# Substitutions in a minibinder against a bacterial ester cyclase

The target was a bacterial ester cyclase, or possibly one domain of it, and the binder was a helical protein of 83 residues.

Target sequence: MSNAQIVLDSIESIWNKGELDRIPEFYTEEFISYQGDHGLFDWPPGRDGLKQVVTTMRTAFPDYLEEPAIVFSEDDLVIVRQAISGTNTGDASFPATGKQMKVVDMMICRLKDGKLHEQWGLTDNYAMLIQLGMLEPLV

Starting binder: MSLEELLKKLSETGVSEASKKIILLIAEFIEEMVEMAREHGVPEEIIEAHAREILKKVREALPDIPEELFEILEEFVEELLRQ

Folding the sequences together gives this model.
Amino acid sequence: MSNAQIVLDSIESIWNKGELDRIPEFYTEEFISYQGDHGLFDWPPGRDGLKQVVTTMRTAFPDYLEEPAIVFSEDDLVIVRQAISGTNTGDASFPATGKQMKVVDMMICRLKDGKLHEQWGLTDNYAMLIQLGMLEPLV
Amino acid sequence: MSLEELLKKLSETGVSEASKKIILLIAEFIEEMVEMAREHGVPEEIIEAHAREILKKVREALPDIPEELFEILEEFVEELLRQ
């Protein structure tokens, strides 16, 4: 199985289906995610952080969906450009707004031994918060 | 500046096609984010800070890409922000 397909399968299983018990199948024990310095949604490191973030997002957005559009793969590097969408009908670490969001996202991943080892997330968090009414545009 | 002009500048380098494709993919992503942010009324200083943070992250994630290509990408982004 290609590294690109492993990453795409992880997105479908973990993020789109919430199959959190399968995290060890896709992610190394040493896995670490580098989410941006402007992370309005804190990402604790490692597999436990991933489990917490996925749970939060899928609770807030029961229809949470990641839709890969472009995949680049070479050696241990996989880059996925995708759309992330959902309707905020659930209460999570923040109350439900009832609003929809759809934003662009890029994942830069490095694999080790057929599993995700490092990930850099480049989610358009500001657009997400504005669409949800949680960040007012400044005048 | 357009993505077409970026592509032309990338084609004038002797760097691998894989590296050029990665830079183009990142440039397209940043352009879409800036356009969406402006469409939703995000203040320009926030857009600039976010775009520059993305540039910092991609350099950290992609240490094997030659600096020459990142300089071209930065030029593209700076012109995009000046719009």

The site spanned the target's strands, with nearby loops and a helix. It mixed hydrophobic side chains (F72, L77, I79, M106, W120, L122) with charged ones (R81, R110, E118), and the binder's second and third helices lay against it. Every structure and binding outcome here is a prediction, with no experiment behind it. Each variant was built on the best design so far and compared with it.

## P63->R

Introducing P63->R raised predicted binding. In the loop after the binder's third helix, proline had only grazed target R110. Arginine formed a salt bridge with target E118, which probably outweighed both its closeness to the positive R110 and the loss of binder E28's salt bridge to target R81. This became the best design so far.

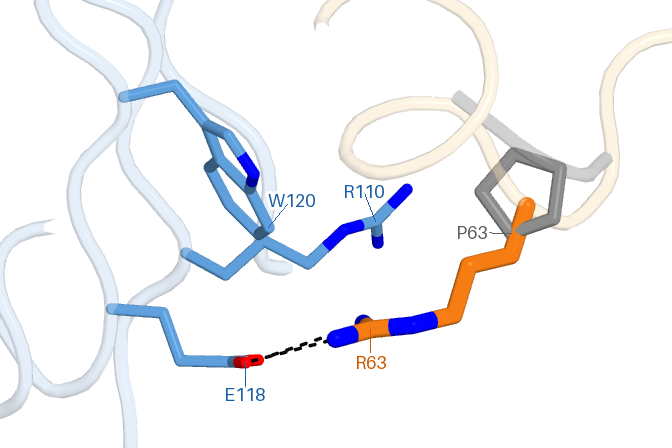
P63->R with target R110, E118 and W120; in close-ups, the old side chain is gray, the new one orange and the target's residues blue. The close-ups each come from a single predicted structure, whose polar contacts are dashed; only those that persist from model to model count as bonds in the text.

## F29->I

With F29->I included, the binder was expected to fall far behind the best design so far. The phenylalanine, on the second helix, had rested against target V104, D105, M106 and L122. Isoleucine kept only M106 of these and picked up R81. Both side chains are hydrophobic, so the ring's shape and reach were likely what mattered.

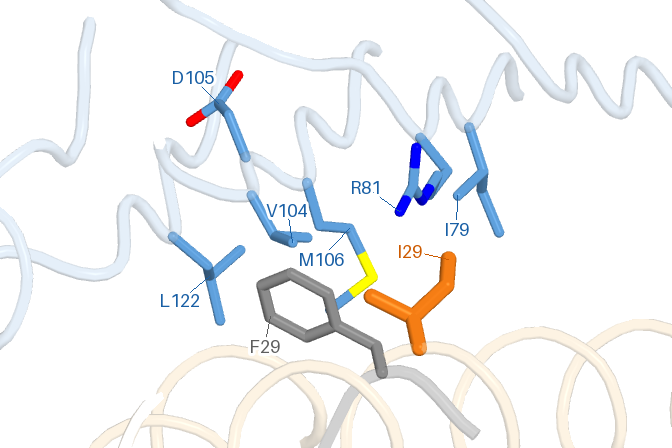
F29->I with target I79, R81, V104, D105, M106 and L122.

## I22->V, L25->E, E60->N and R63->A

The binder bearing I22->V, L25->E, E60->N and R63->A badly underperformed in the modelling, which could not place it reliably. Binder I22 and L25 had covered a hydrophobic patch around target I70, F72 and I79. Shrinking one and charging the other may have spoiled that fit, but alanine also ruled out the salt bridge at position 63.

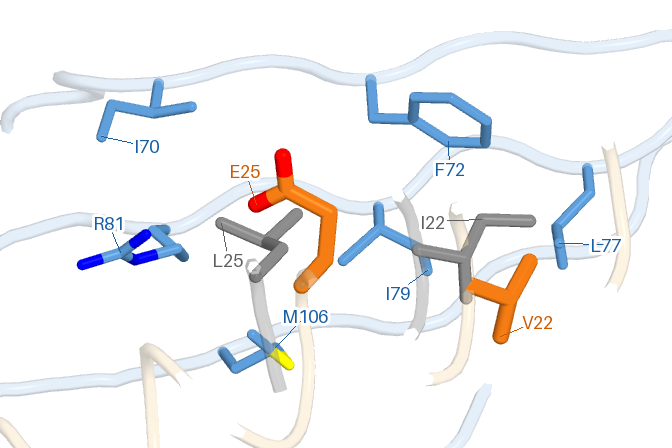
L25->E and I22->V with target I70, F72, L77, I79, R81 and M106.

## F29->N, K57->L and R63->P

Together, F29->N, K57->L and R63->P seemed to hurt predicted binding greatly. Of the ring's old partners, asparagine reached only target M106. Leucine, on the third helix, met target G36 and W120 but gave up lysine's hydrogen bond to the target's G121 backbone. Proline lost the bridge to target E118. Any of these losses could have contributed.

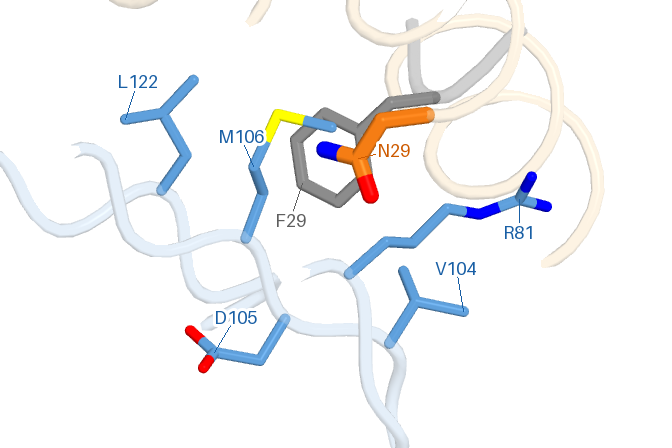
F29->N with target R81, V104, D105, M106 and L122.

## E28->Q, F29->M and A61->L

According to the prediction, the variant with E28->Q, F29->M and A61->L bound far worse. Methionine also held only target M106, and glutamine lost glutamate's faint contact with target R81. Leucine kept alanine's contacts and added target Y34, but binder K57 let go of target G121 and L122. The extra bulk may have nudged the third helix.

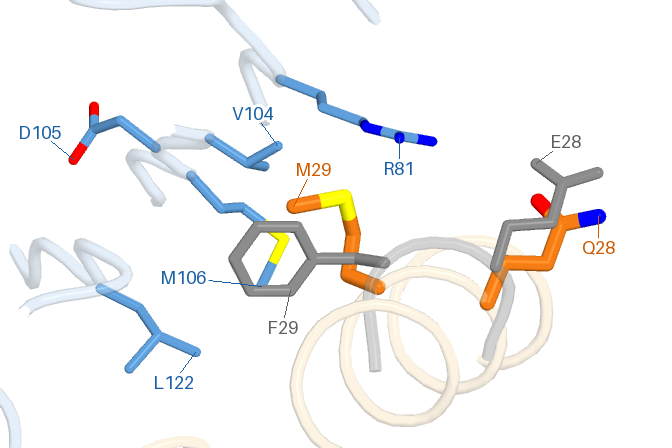
F29->M and E28->Q with target R81, V104, D105, M106 and L122.

## I26->L, M33->K, A61->R and L62->F

In the computational screen, I26->L, M33->K, A61->R and L62->F were predicted to weaken binding sharply, and no dependable complex emerged. Binder A61 had sat against target I108 and W120, with its backbone hydrogen-bonded to R110. A long, positive arginine could have crowded that spot, though its effect was not separable from the others.

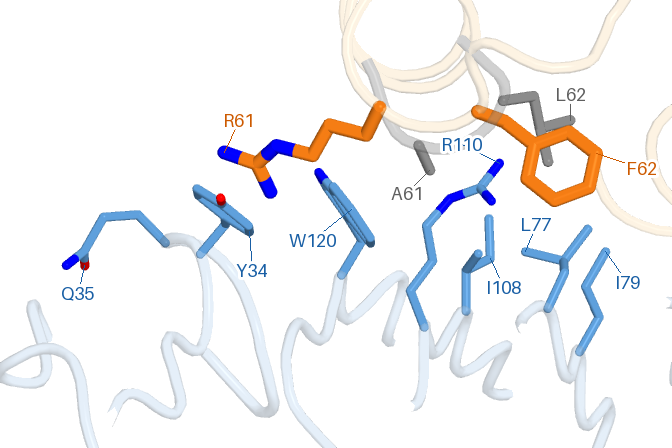
A61->R and L62->F, laid onto the earlier design's pose, with target Y34, Q35, L77, I79, I108, R110 and W120.

## A18->V, V42->I and L62->E

Introducing A18->V, V42->I and L62->E lowered predicted binding steeply and left the binder's position uncertain. Binder A18 had touched target E74, V42 had brushed target I130, and L62 had leaned on target L77. Putting a charge against that leucine was the most plausible problem.

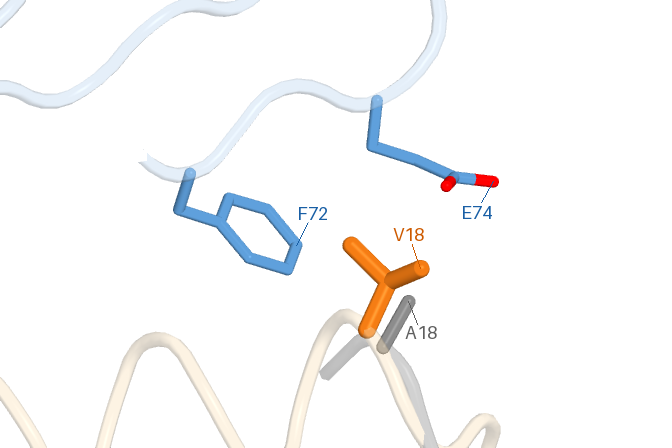
A18->V, laid onto the earlier design's pose, with target F72 and E74.

## I22->W, I26->Y and F29->E

Carrying I22->W, I26->Y and F29->E, the binder was expected to trail by a wide margin, and it had no convincing docked position. Larger rings may not have fitted where the isoleucines had faced target F72, I79 and M106. Glutamate also brought a negative charge to a largely hydrophobic surface beside target D105.

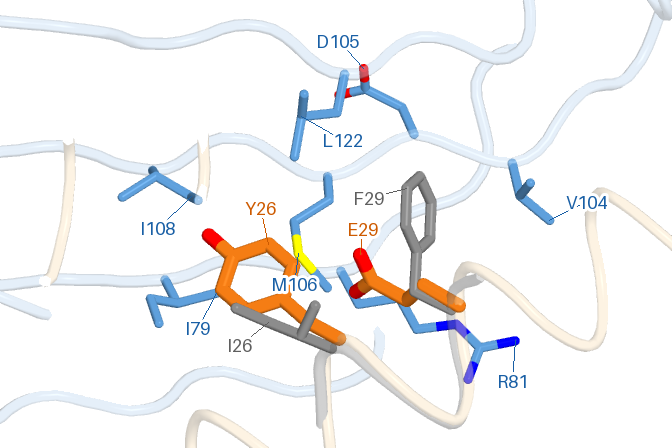
F29->E and I26->Y, laid onto the earlier design's pose, with target I79, R81, V104, D105, M106, I108 and L122.

## A18->I, M33->L, V42->A and R63->H

The binder bearing A18->I, M33->L, V42->A and R63->H underperformed in the prediction. Isoleucine still touched target E74, leucine added target V104 to methionine's contact with D124, and alanine stayed marginal at target I130. Histidine made no bridge to target E118, a likely cost, and binder H40 slipped off target I130.

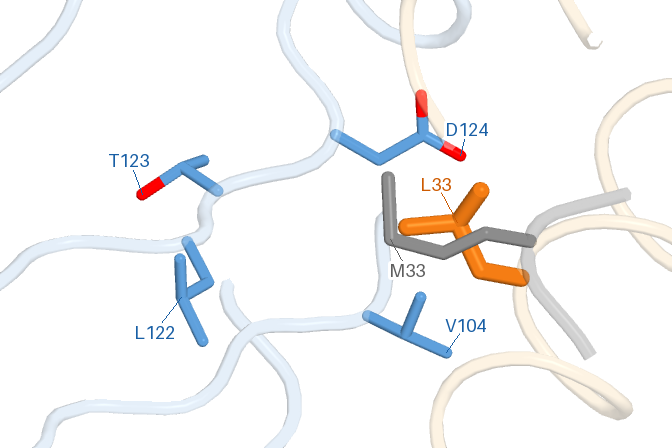
M33->L with target V104, L122, T123 and D124.

## I54->E, A61->E and R63->V

The combination of I54->E, A61->E and R63->V seemed to do serious harm to modelled binding, with no trustworthy placement. Glutamates replaced side chains that had lain against target L122, I108 and W120, where burying a charge would probably be costly. Valine could not pair with target E118 either.

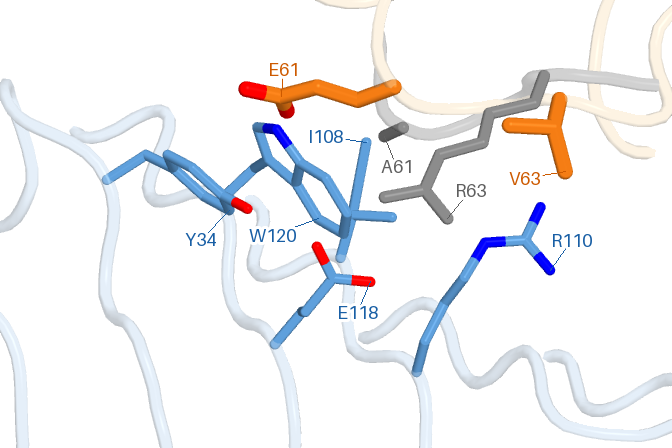
A61->E and R63->V, laid onto the earlier design's pose, with target Y34, I108, R110, E118 and W120.

## E28->K, E32->K and R63->Q

The variant with E28->K, E32->K and R63->Q was predicted to bind much worse and could not be positioned with confidence. Binder E32 had formed a salt bridge with target R81, with E28 nearby. Lysines presumably turned that attraction into repulsion, while glutamine removed the charge facing target E118.

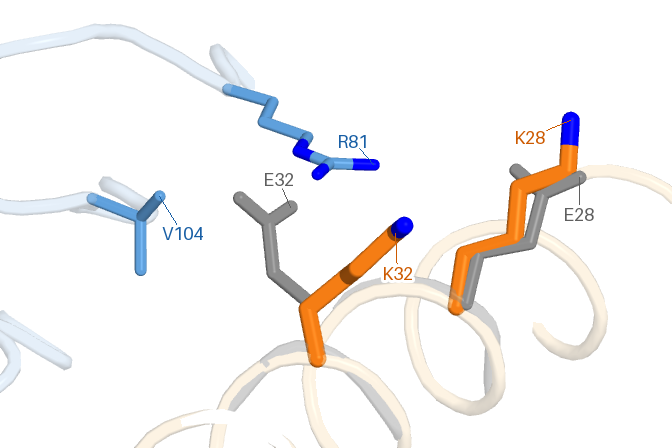
E32->K and E28->K, laid onto the earlier design's pose, with target R81 and V104.

## K21->M, L25->K and M33->E

The screen predicted that K21->M, L25->K and M33->E would weaken binding considerably. Methionine preserved the contact with target F72. Lysine at position 25 kept target I70 but lost I79 and M106, and glutamate only skimmed target V104 and the like-charged D124. Charges appeared to be poor replacements for these hydrophobic contacts.

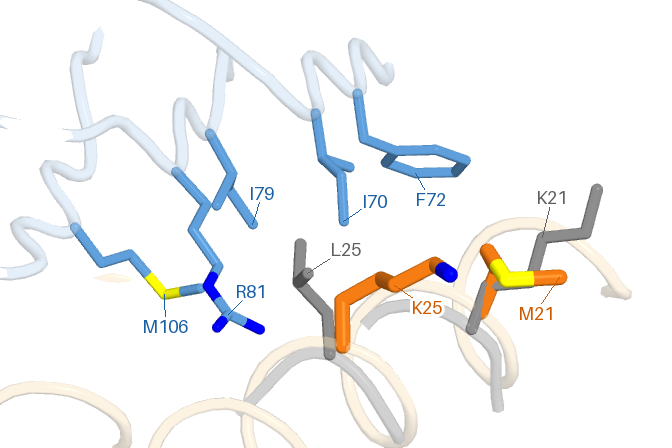
L25->K and K21->M with target I70, F72, I79, R81 and M106.

## L25->W, K57->A, A61->V and L62->V

Introducing L25->W, K57->A, A61->V and L62->V cut predicted binding heavily, leaving no reliable binding mode. All the new side chains were hydrophobic, but their sizes may have been unsuitable: tryptophan was bulkier beside target I70 and I79, and the valines reshaped the surface facing target I108 and L77. Alanine also lacked the amine that had bonded to target G121.

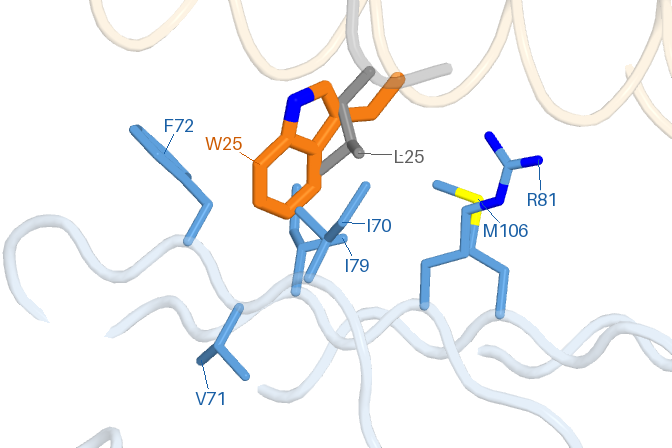
L25->W with target I70, V71, F72, I79, R81 and M106.

## L62->F

With L62->F alone, the binder was expected to lag far behind. The side chain, at the end of the third helix, traded target L77 for I108. Elsewhere, binder L25 lost target I70, M33 lost target D124, and K57 lost its bond to target G121. Such scattered losses suggested that the larger ring had shifted the whole binder.

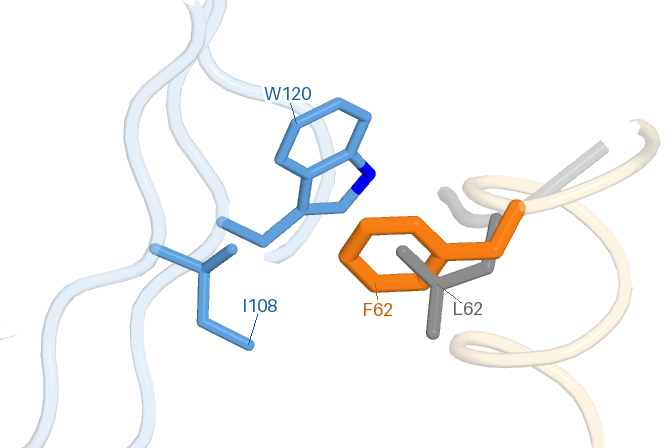
L62->F with target I108 and W120, the old binder laid onto the new pose.

## K9->R, F29->H and E60->H

The binder bearing K9->R, F29->H and E60->H outperformed the best design so far in the prediction, and replaced it. H29 kept all of phenylalanine's contacts and added a hydrogen bond to the target's L122 backbone. Unlike the other replacements there, histidine is a flat aromatic ring, which may explain its fit.

Binder E60 had hardly reached target W120, whereas H60 hydrogen-bonded to it and nestled against both W120 and Y34. Binder E28 also regained its bridge to target R81. Position 9, on the first helix, stayed clear of the target. The histidines looked like the source of the gain, but neither was tested alone.

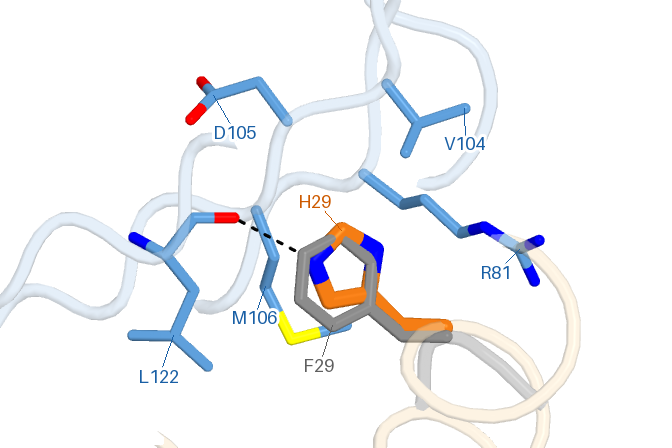
F29->H with target R81, V104, D105, M106 and L122.

## E31->G, M33->I, A49->S and I54->Q

Together, E31->G, M33->I, A49->S and I54->Q seemed to help predicted binding, and all were kept. Binder positions 31 and 49 had no stable contact before or after. Isoleucine met target V104 and D124 as methionine had, and glutamine still lay against target L122. Binder E28's bridge disappeared again. The contacts did not explain the gain.

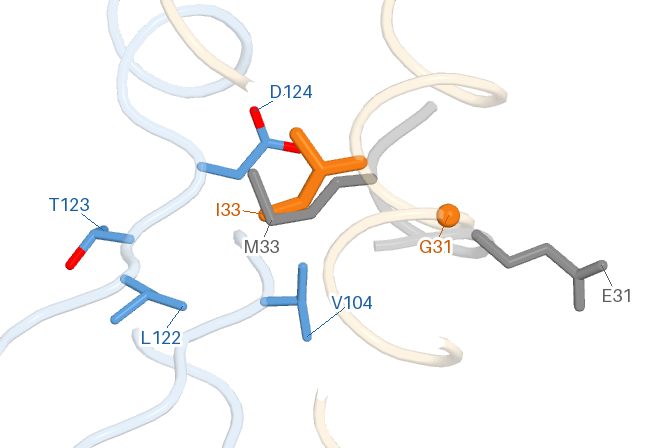
M33->I and E31->G with target V104, L122, T123 and D124.

## The resulting design

That variant was the best overall, carrying K9->R, F29->H, E31->G, M33->I, A49->S, I54->Q, E60->H and P63->R. It was predicted to bind far better than the starting binder, with a confidently modelled interface.

Final binder: MSLEELLKRLSETGVSEASKKIILLIAEHIGEIVEMAREHGVPEEIIESHAREQLKKVRHALRDIPEELFEILEEFVEELLRQ

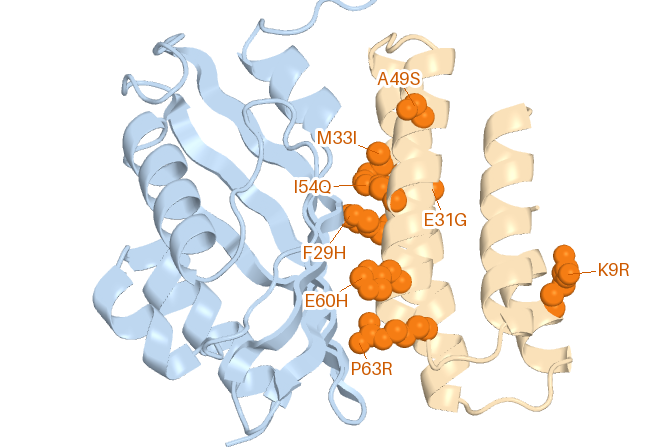
The final complex, with the target pale blue, the binder pale orange and side chains that differ from the start as orange spheres.

## What this target wants from a binder

On the binder's second helix, the predictions favored a flat ring at position 29 over target V104, M106 and L122, with histidine also offering a hydrogen bond. They favored medium-sized hydrophobic residues at positions 22 and 25 against the target's I70, F72 and I79 patch, an uncharged residue at 33, and glutamate at 32 facing target R81.

On the third helix and its loop, they favored K57 reaching the target's G121 backbone, H60 beside target Y34 and W120, a small A61, L62 against target L77, and R63 paired with target E118.

They disfavored non-aromatic residues at 29, phenylalanine at 62, charges on the hydrophobic contacts and lysines facing target R81. The evidence was firmest at positions 29, 62 and 63, where substitutions were tested singly; the other preferences were inferred from contacts and combined changes.